# Engineering a minibinder against a DUF952 protein

The target is a DUF952 domain-containing protein from Flavobacteriaceae, and its sequence may represent a single domain. The site considered here comprises several strands, a neighbouring helix and the C-terminal tail.

Target sequence: MVLYEYMRLSDPQQWNELCNNGQIITHFASIDCKYSLYGLHKFIVEVELCITTDKIIGKKPFVETHAMEKYLGNFNIN

Starting design, a 74-residue minibinder: SASSKIIELFAKKIVELVQNGKLGKLQKYAKNFKKMSKSEQKEFVREILSNFGDFEEEVIDEITDEVIRIVKNQ

Co-folded model of the target and the binder:
Amino acid sequence: MVLYEYMRLSDPQQWNELCNNGQIITHFASIDCKYSLYGLHKFIVEVELCITTDKIIGKKPFVETHAMEKYLGNFNIN
Amino acid sequence: SASSKIIELFAKKIVELVQNGKLGKLQKYAKNFKKMSKSEQKEFVREILSNFGDFEEEVIDEITDEVIRIVKNQ
Repeated sequence: MVLYEYMRLSDPQQWNELCNNGQIITHFASIDCKYSLYGLHKFIVEVELCITTDKIIGKKPFVETHAMEKYLGNFNIN
Repeated sequence: SASSKIIELFAKKIVELVQNGKLGKLQKYAKNFKKMSKSEQKEFVREILSNFGDFEEEVIDEITDEVIRIVKNQ
């Protein structure tokens, strides 16, 4: 399944696909939100959670290069 | 797979940080990386990755193996 095929699935179908075939990579937290990064087929899914309620705010599927540029470009060890 | 590509990208980022002297307090250990035991190498990589996120143990292992592979090919 390629990214645009996944994006055409219904929201319940997208969650089912992620639960069955996703691989958790890492979890991130910021002051305002927390999210989990999954690998799925040939793309990435970022699941965002509200930091105060732990409710799922949404998910954002990406091709891996775009998602990784976002993360890799912003992280430094200080 | 997407997971393998992500692992490769994190490993390449770690090597980039080492080469550019951007590891902060950890930089002093980078010169001895090749001489470390495997468990020491993993702990070094874990400490670096802790600055990016809360990585799963299996993922830390895979990233460590990829860093070792990159460093040995240089």

All structures, and the effects inferred from them, are computed rather than measured. The starting design cannot be placed reliably on the target, so its residues have no assignable contacts. Substitutions are always in the binder, and each mutant is made from the best design so far. Its substitutions are carried forward only if it improves on that design.

1. Leucine 9 in helix 1 is changed to arginine, loop lysine 22 to arginine, and phenylalanine 52 in helix 3 to tyrosine. This mutant is predicted to rank alongside the starting design, which is retained. Its position on the target is also uncertain, so the tie says little about these side chains.

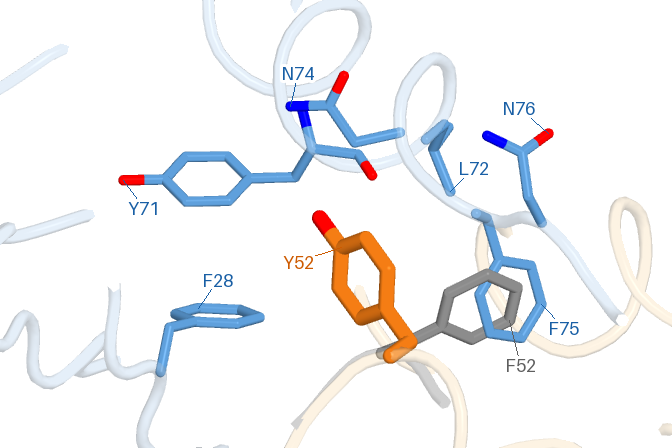
Phenylalanine 52 to tyrosine, with the old side chain gray, the new one orange, and target residues including Tyr71, Leu72 and Phe75 blue. The close-ups each come from a single predicted structure, whose polar contacts are dashed; some don't hold up in repeat predictions, and the text doesn't count them.

2. Loop leucine 23 is changed to methionine, asparagine 51 in helix 3 to valine, and loop aspartate 54 to asparagine. The mutant is expected to bind less avidly than the starting design. No dependable binding mode emerges to explain why.

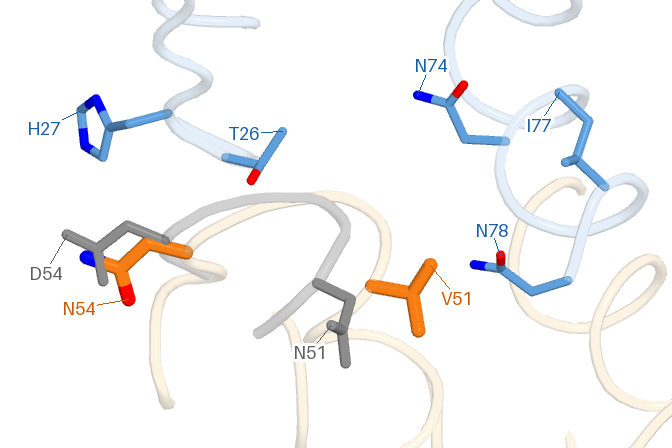
Aspartate 54 to asparagine and asparagine 51 to valine, with target Thr26, His27 and Ile77.

3. Phenylalanine 52 to isoleucine is combined with two substitutions in the following loop, phenylalanine 55 to isoleucine and glutamate 56 to aspartate. The set is predicted to be detrimental to binding. Losing two aromatic rings may remove useful packing surface, but the placement is too uncertain to tell.

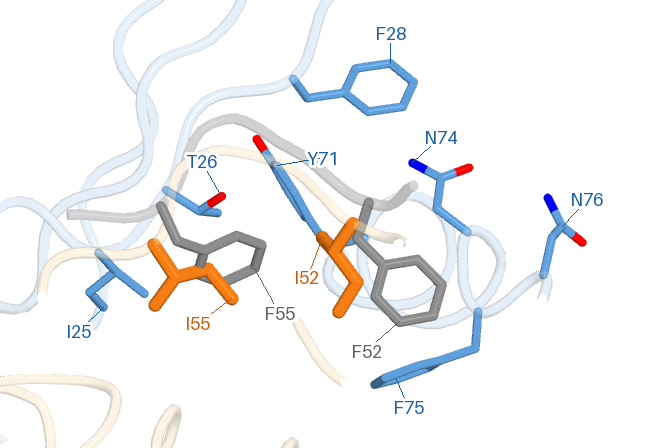
Phenylalanines 52 and 55 to isoleucine, with target Ile25, Thr26 and Phe75.

4. Helix 1 receives alanine 2 to leucine and isoleucine 6 to valine, accompanied by loop glutamate 56 to arginine and, in helix 4, glutamate 62 to asparagine. These leave the predicted hold on the target looser, with no defined interface from which to read a cause.

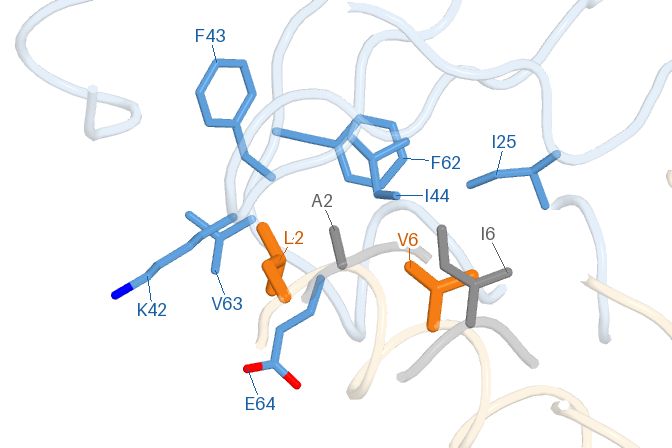
Alanine 2 to leucine and isoleucine 6 to valine, with target Ile25, Phe43 and Ile44.

5. Within helix 1, alanine 2 is changed to phenylalanine and phenylalanine 10 to leucine. The mutant shows reduced computed binding. It has no settled position, and the effects of adding one ring and removing another cannot be separated.

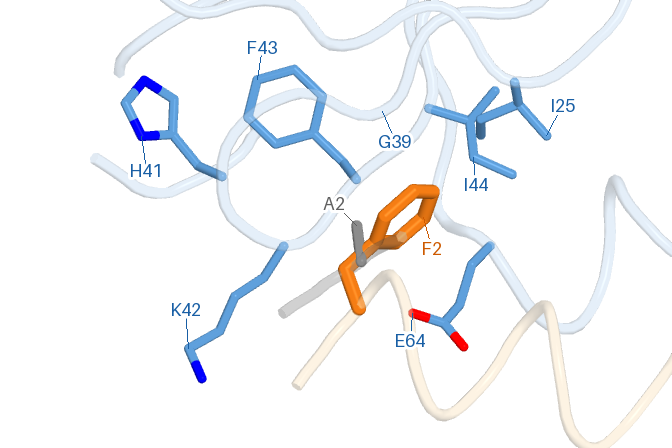
Alanine 2 to phenylalanine, with target His41, Lys42 and Phe43.

6. Phenylalanine 10 to leucine is now joined by loop glutamate 56 to aspartate and, in helix 4, valine 71 to isoleucine. The binder is predicted to rank below the starting design and remains unplaced. Leu10 has appeared in two poorer mutants, which suggests, without proving, that it is unsuitable.

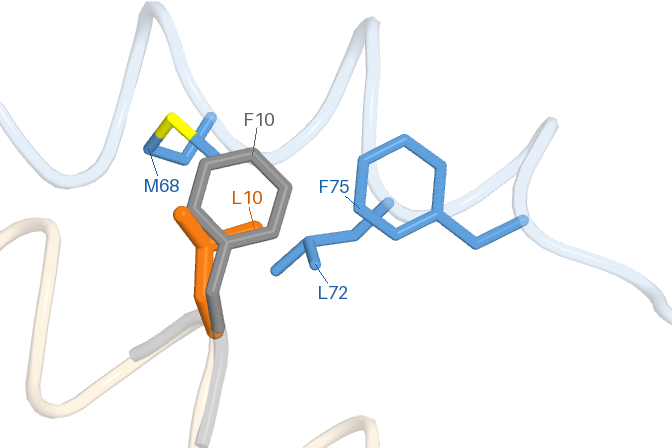
Phenylalanine 10 to leucine, with target Met68, Leu72 and Phe75.

7. Phenylalanine 10 is changed to tryptophan and loop leucine 23 to arginine. By prediction, this mutant should bind less avidly than the starting design. Its docking stays uncertain, and either the larger ring or the new charge could be responsible.

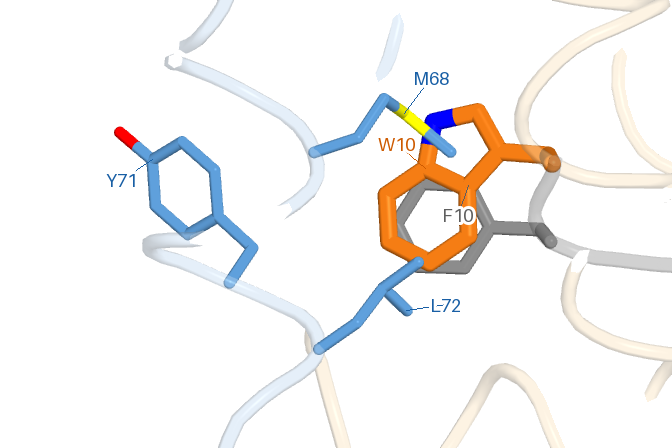
Phenylalanine 10 to tryptophan, with target Met68, Tyr71 and Leu72.

8. Phenylalanine 10 is changed to tyrosine, asparagine 51 to histidine and aspartate 54 to alanine. The combination is predicted to benefit binding and becomes the best design so far. The binder now docks in a defined way. Tyr10 packs against target Tyr71 and Leu72 and hydrogen-bonds to the Tyr71 backbone, while His51 lies against target Phe75 and Ile77. The backbone of Ala54 hydrogen-bonds to target Thr26 and to the backbone of target His27. A small, uncharged side chain may let this loop approach the strand, although no single substitution can be given the credit.

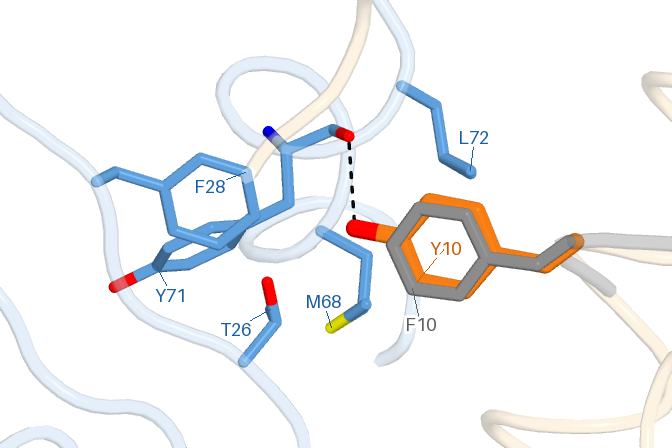
Phenylalanine 10 to tyrosine, with target Met68, Tyr71 and Leu72.

9. Leucine 23, which grazes target Ile77, is changed to phenylalanine, and phenylalanine 52, which rests on target Leu72 and Phe75, to glutamine. The modelled hold is looser than in the best design so far, and the defined docking is lost. A polar amide is probably a poor replacement for a ring against two hydrophobic side chains.

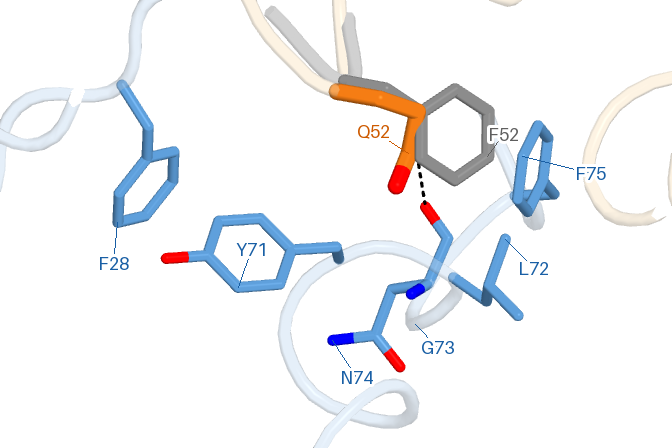
Phenylalanine 52 to glutamine, with target Leu72 and Phe75.

10. The substitutions are alanine 2 to leucine, serine 3 to proline and leucine 17 to tyrosine in helix 1, and glutamate 58 to leucine in helix 4. Ala2 makes a backbone hydrogen bond with target His41 and fits against target Lys42 and Phe43. Ser3 hydrogen-bonds to target Gln23, while Leu17 and Glu58 brush target Phe75 and Gln23, respectively. The mutant shows greatly reduced predicted binding and no reliable placement. Proline lacks serine's hydroxyl, and leucine may crowd position 2.

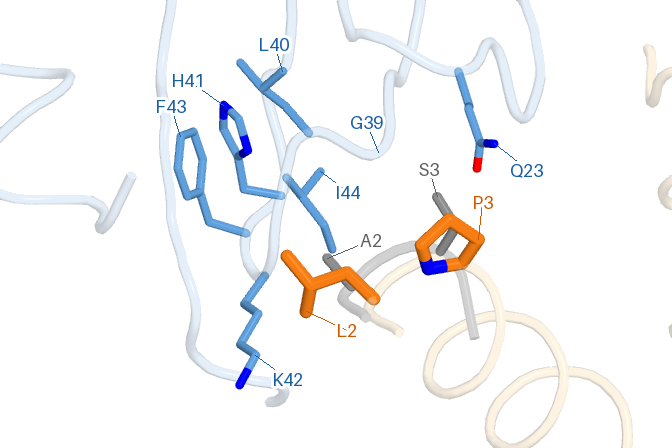
Alanine 2 to leucine and serine 3 to proline, with target Gln23, His41, Lys42 and Phe43.

11. Lysine 5 in helix 1 is changed to leucine, loop lysine 25 to phenylalanine, glutamine 41 in helix 3 to arginine, and loop glutamate 56 to proline. Lys5 and Gln41 make no lasting contact, and Lys25 touches target Asn78. Glu56 packs against target Ile24 and hydrogen-bonds to target His27 and the Ile25 backbone. The mutant is predicted to rank above the best design so far and replaces it. Leu5 and neighbouring Leu9 now meet target Thr65, Phe25 meets target Ile77, and Tyr10 reaches target Met68. Pro56 only skims the strand, and the binder's Tyr10 and Glu62 lose their hydrogen bonds to target Tyr71 and Gln23. Added nonpolar packing appears to outweigh the lost polar contacts.

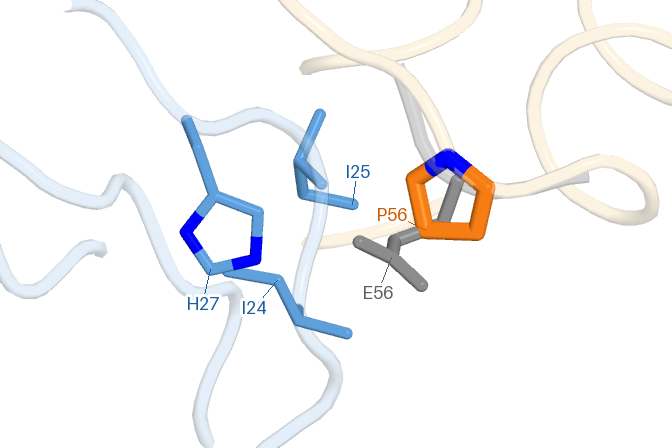
Glutamate 56 to proline, with target Ile24, Ile25 and His27.

12. Serine 1 is changed to tyrosine, serine 3 to leucine, alanine 54 to serine, and valine 59 in helix 4 to leucine. The old residues respectively graze target His41, hydrogen-bond to target Gln23, bond through the backbone to target Thr26 and His27, and pack against target Ile25. The mutant is expected to bind far less avidly, and its position becomes uncertain. Loss of the Ser3 hydroxyl and crowding beside the strand are both plausible causes.

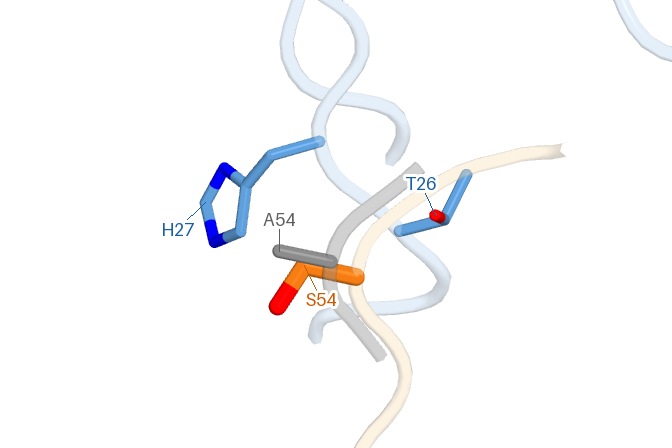
Alanine 54 to serine, with target Thr26 and His27.

13. Tyrosine 29 in helix 2 is changed to lysine and valine 45 in helix 3 to isoleucine. Neither old residue contacts the target consistently. The pair is predicted to be beneficial and is carried forward. The new side chains also stay off the interface, but Leu9 gains contact with target Leu72, and His51 gains packing and a backbone hydrogen bond with target Asn76. Tyr10 parts from target Met68, and binder Ile48 from target Phe75. The effect is presumably indirect, perhaps a resettling of the helices.

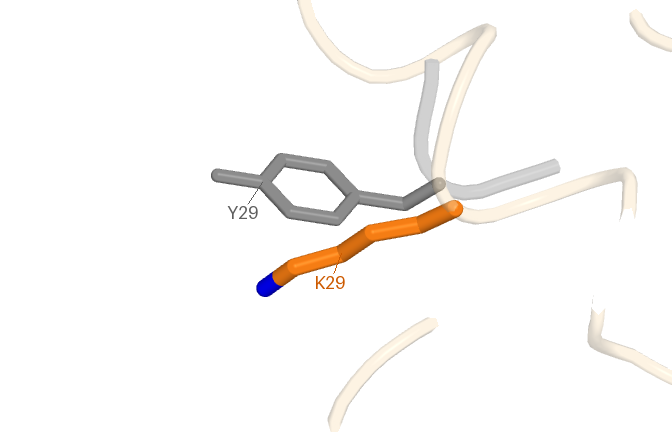
Tyrosine 29 to lysine, with no target residue near enough to draw.

14. Leucine 26 in helix 2, which packs against target Ile77, is changed to isoleucine, and alanine 54, bonded to target Thr26 and His27, to leucine. These leave the predicted hold much looser. Ile26 loses its contact. Leu54 keeps the bond to target Thr26 and reaches target Asn74, but no longer pairs with target His27. Helix 1 also rearranges its contacts: Leu9 and Lys13 leave target Leu72, while Tyr10 regains its bond to target Tyr71. Bulk at position 54 may displace the loop, and isoleucine's branching may fit position 26 poorly.

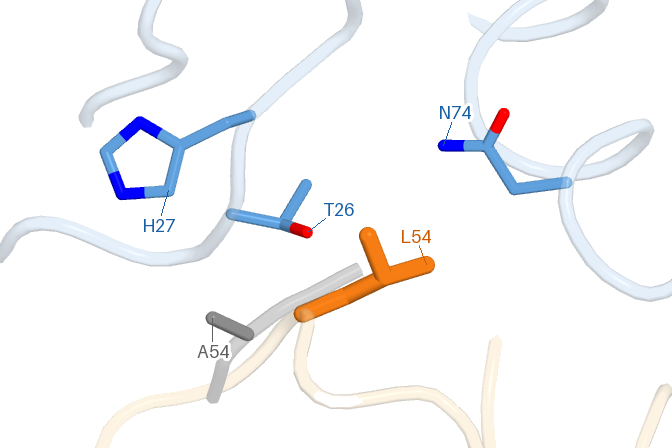
Alanine 54 to leucine, with target Thr26, His27 and Asn74.

15. Serine 1 is changed to threonine, isoleucine 6 to methionine and phenylalanine 55 to tryptophan. Ser1 brushes target His41, Ile6 sits against target Ile25 and Ile44, and Phe55 covers target Ile25 and Thr26. The mutant shows sharply reduced computed binding. Thr1 behaves as serine did, Met6 adds target Met68, and Pro56 settles against target Ile24. However, Trp55 loses target Ile25, Leu9 loses target Leu72, and His51 loses its hydrogen bonds to target Asn76. The larger side chains may gain local contacts at the expense of overall fit.

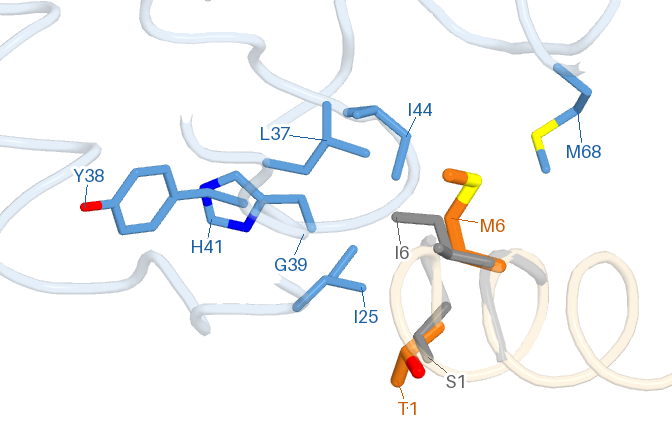
Isoleucine 6 to methionine and serine 1 to threonine, with target Ile25, His41, Ile44 and Met68.

16. Tyrosine 10, lying on target Leu72, is changed to serine; phenylalanine 25, on target Ile77, to tyrosine; and alanine 54, bonded to target Thr26 and His27, to valine. The binder is predicted to rank far below the best design so far and cannot be placed reliably. Serine probably leaves a gap where the ring was, and branched valine may hinder the loop's backbone pairing.

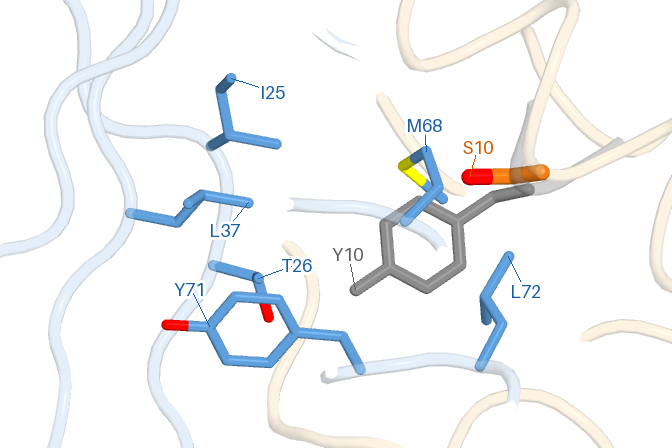
Tyrosine 10 to serine, with target Met68, Tyr71 and Leu72.

17. Isoleucine 6 is changed to valine, lysine 13 to tyrosine, phenylalanine 52 to tyrosine and phenylalanine 55 to histidine. Among their contacts, Ile6 and Phe55 share target Ile25, while Lys13 and Phe52 share target Leu72. This mutant is expected to bind much less avidly and has no dependable docking. Shorter or more polar side chains may weaken both hydrophobic patches. Tyr52 also occurs in the neutral first mutant, but that background had no defined interface to disturb.

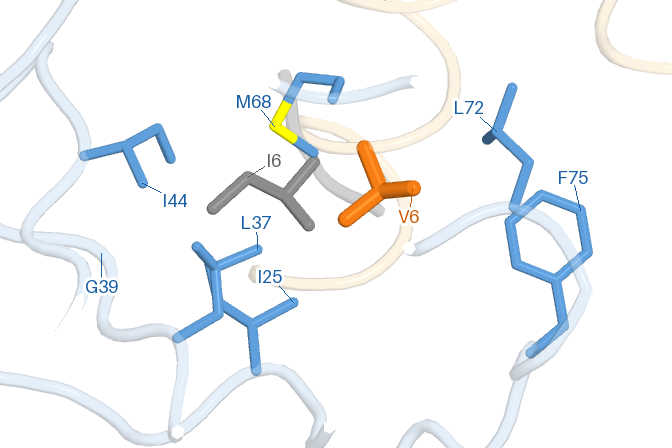
Isoleucine 6 to valine, with target Ile25, Leu37 and Ile44.

18. Glutamate 8 to lysine and valine 18 to methionine in helix 1 accompany glutamate 58 to lysine in helix 4. None of the old residues has a persistent target contact. The set is predicted to be beneficial for binding and is kept. The new residues make no lasting contacts either, so the interface does not explain the gain. Two charge reversals could alter longer-range electrostatics, but this is conjecture.

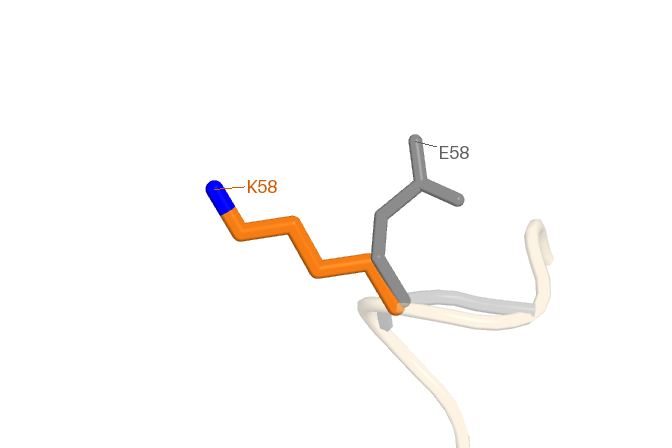
Glutamate 58 to lysine, with no target residue near enough to draw.

The best design overall is mutant 18, which also carries the substitutions of mutants 8, 11 and 13. It is predicted to bind far better than the starting design, through a confidently modelled interface.

Final sequence: SASSLIIKLYAKKIVELMQNGKLGFLQKKAKNFKKMSKSERKEFIREILSHFGAFPEKVIDEITDEVIRIVKNQ

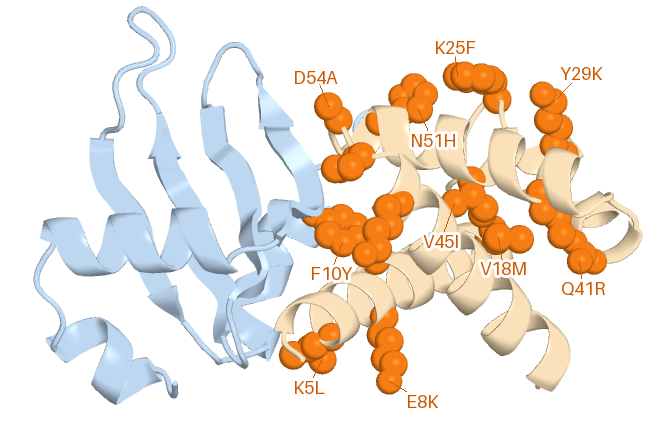
The final complex, with the target pale blue, the binder pale orange, and side chains that differ from the start as orange spheres.

For this target, the predictions favor nonpolar coverage of three patches. On the strands, binder Ile6, Phe55 and Val59 gather around target Ile25. On the helix, binder Leu5 and Leu9 meet target Thr65, while Leu9, the chain of Lys13 and the rings of Tyr10 and Phe52 surround target Leu72. On the tail, binder Leu17, Leu23 and Phe52 cover target Phe75, Phe25 and Leu26 cover target Ile77, and His51 spans both. Tyr10 seems to matter more for packing than for its hydrogen bond to the target, which later improved designs lack.

The predictions also favor backbone hydrogen bonds from binder Ala2 to target His41, Ala54 to target Thr26 and His27, and His51 to target Asn76, with a small polar Ser3 bonding to target Gln23. They argue against enlarging either alanine, removing the ring at position 10, and resizing or adding polarity to the hydrophobic residues at positions 6, 52 and 55. Because every mutant combines substitutions, each of these preferences remains an inference.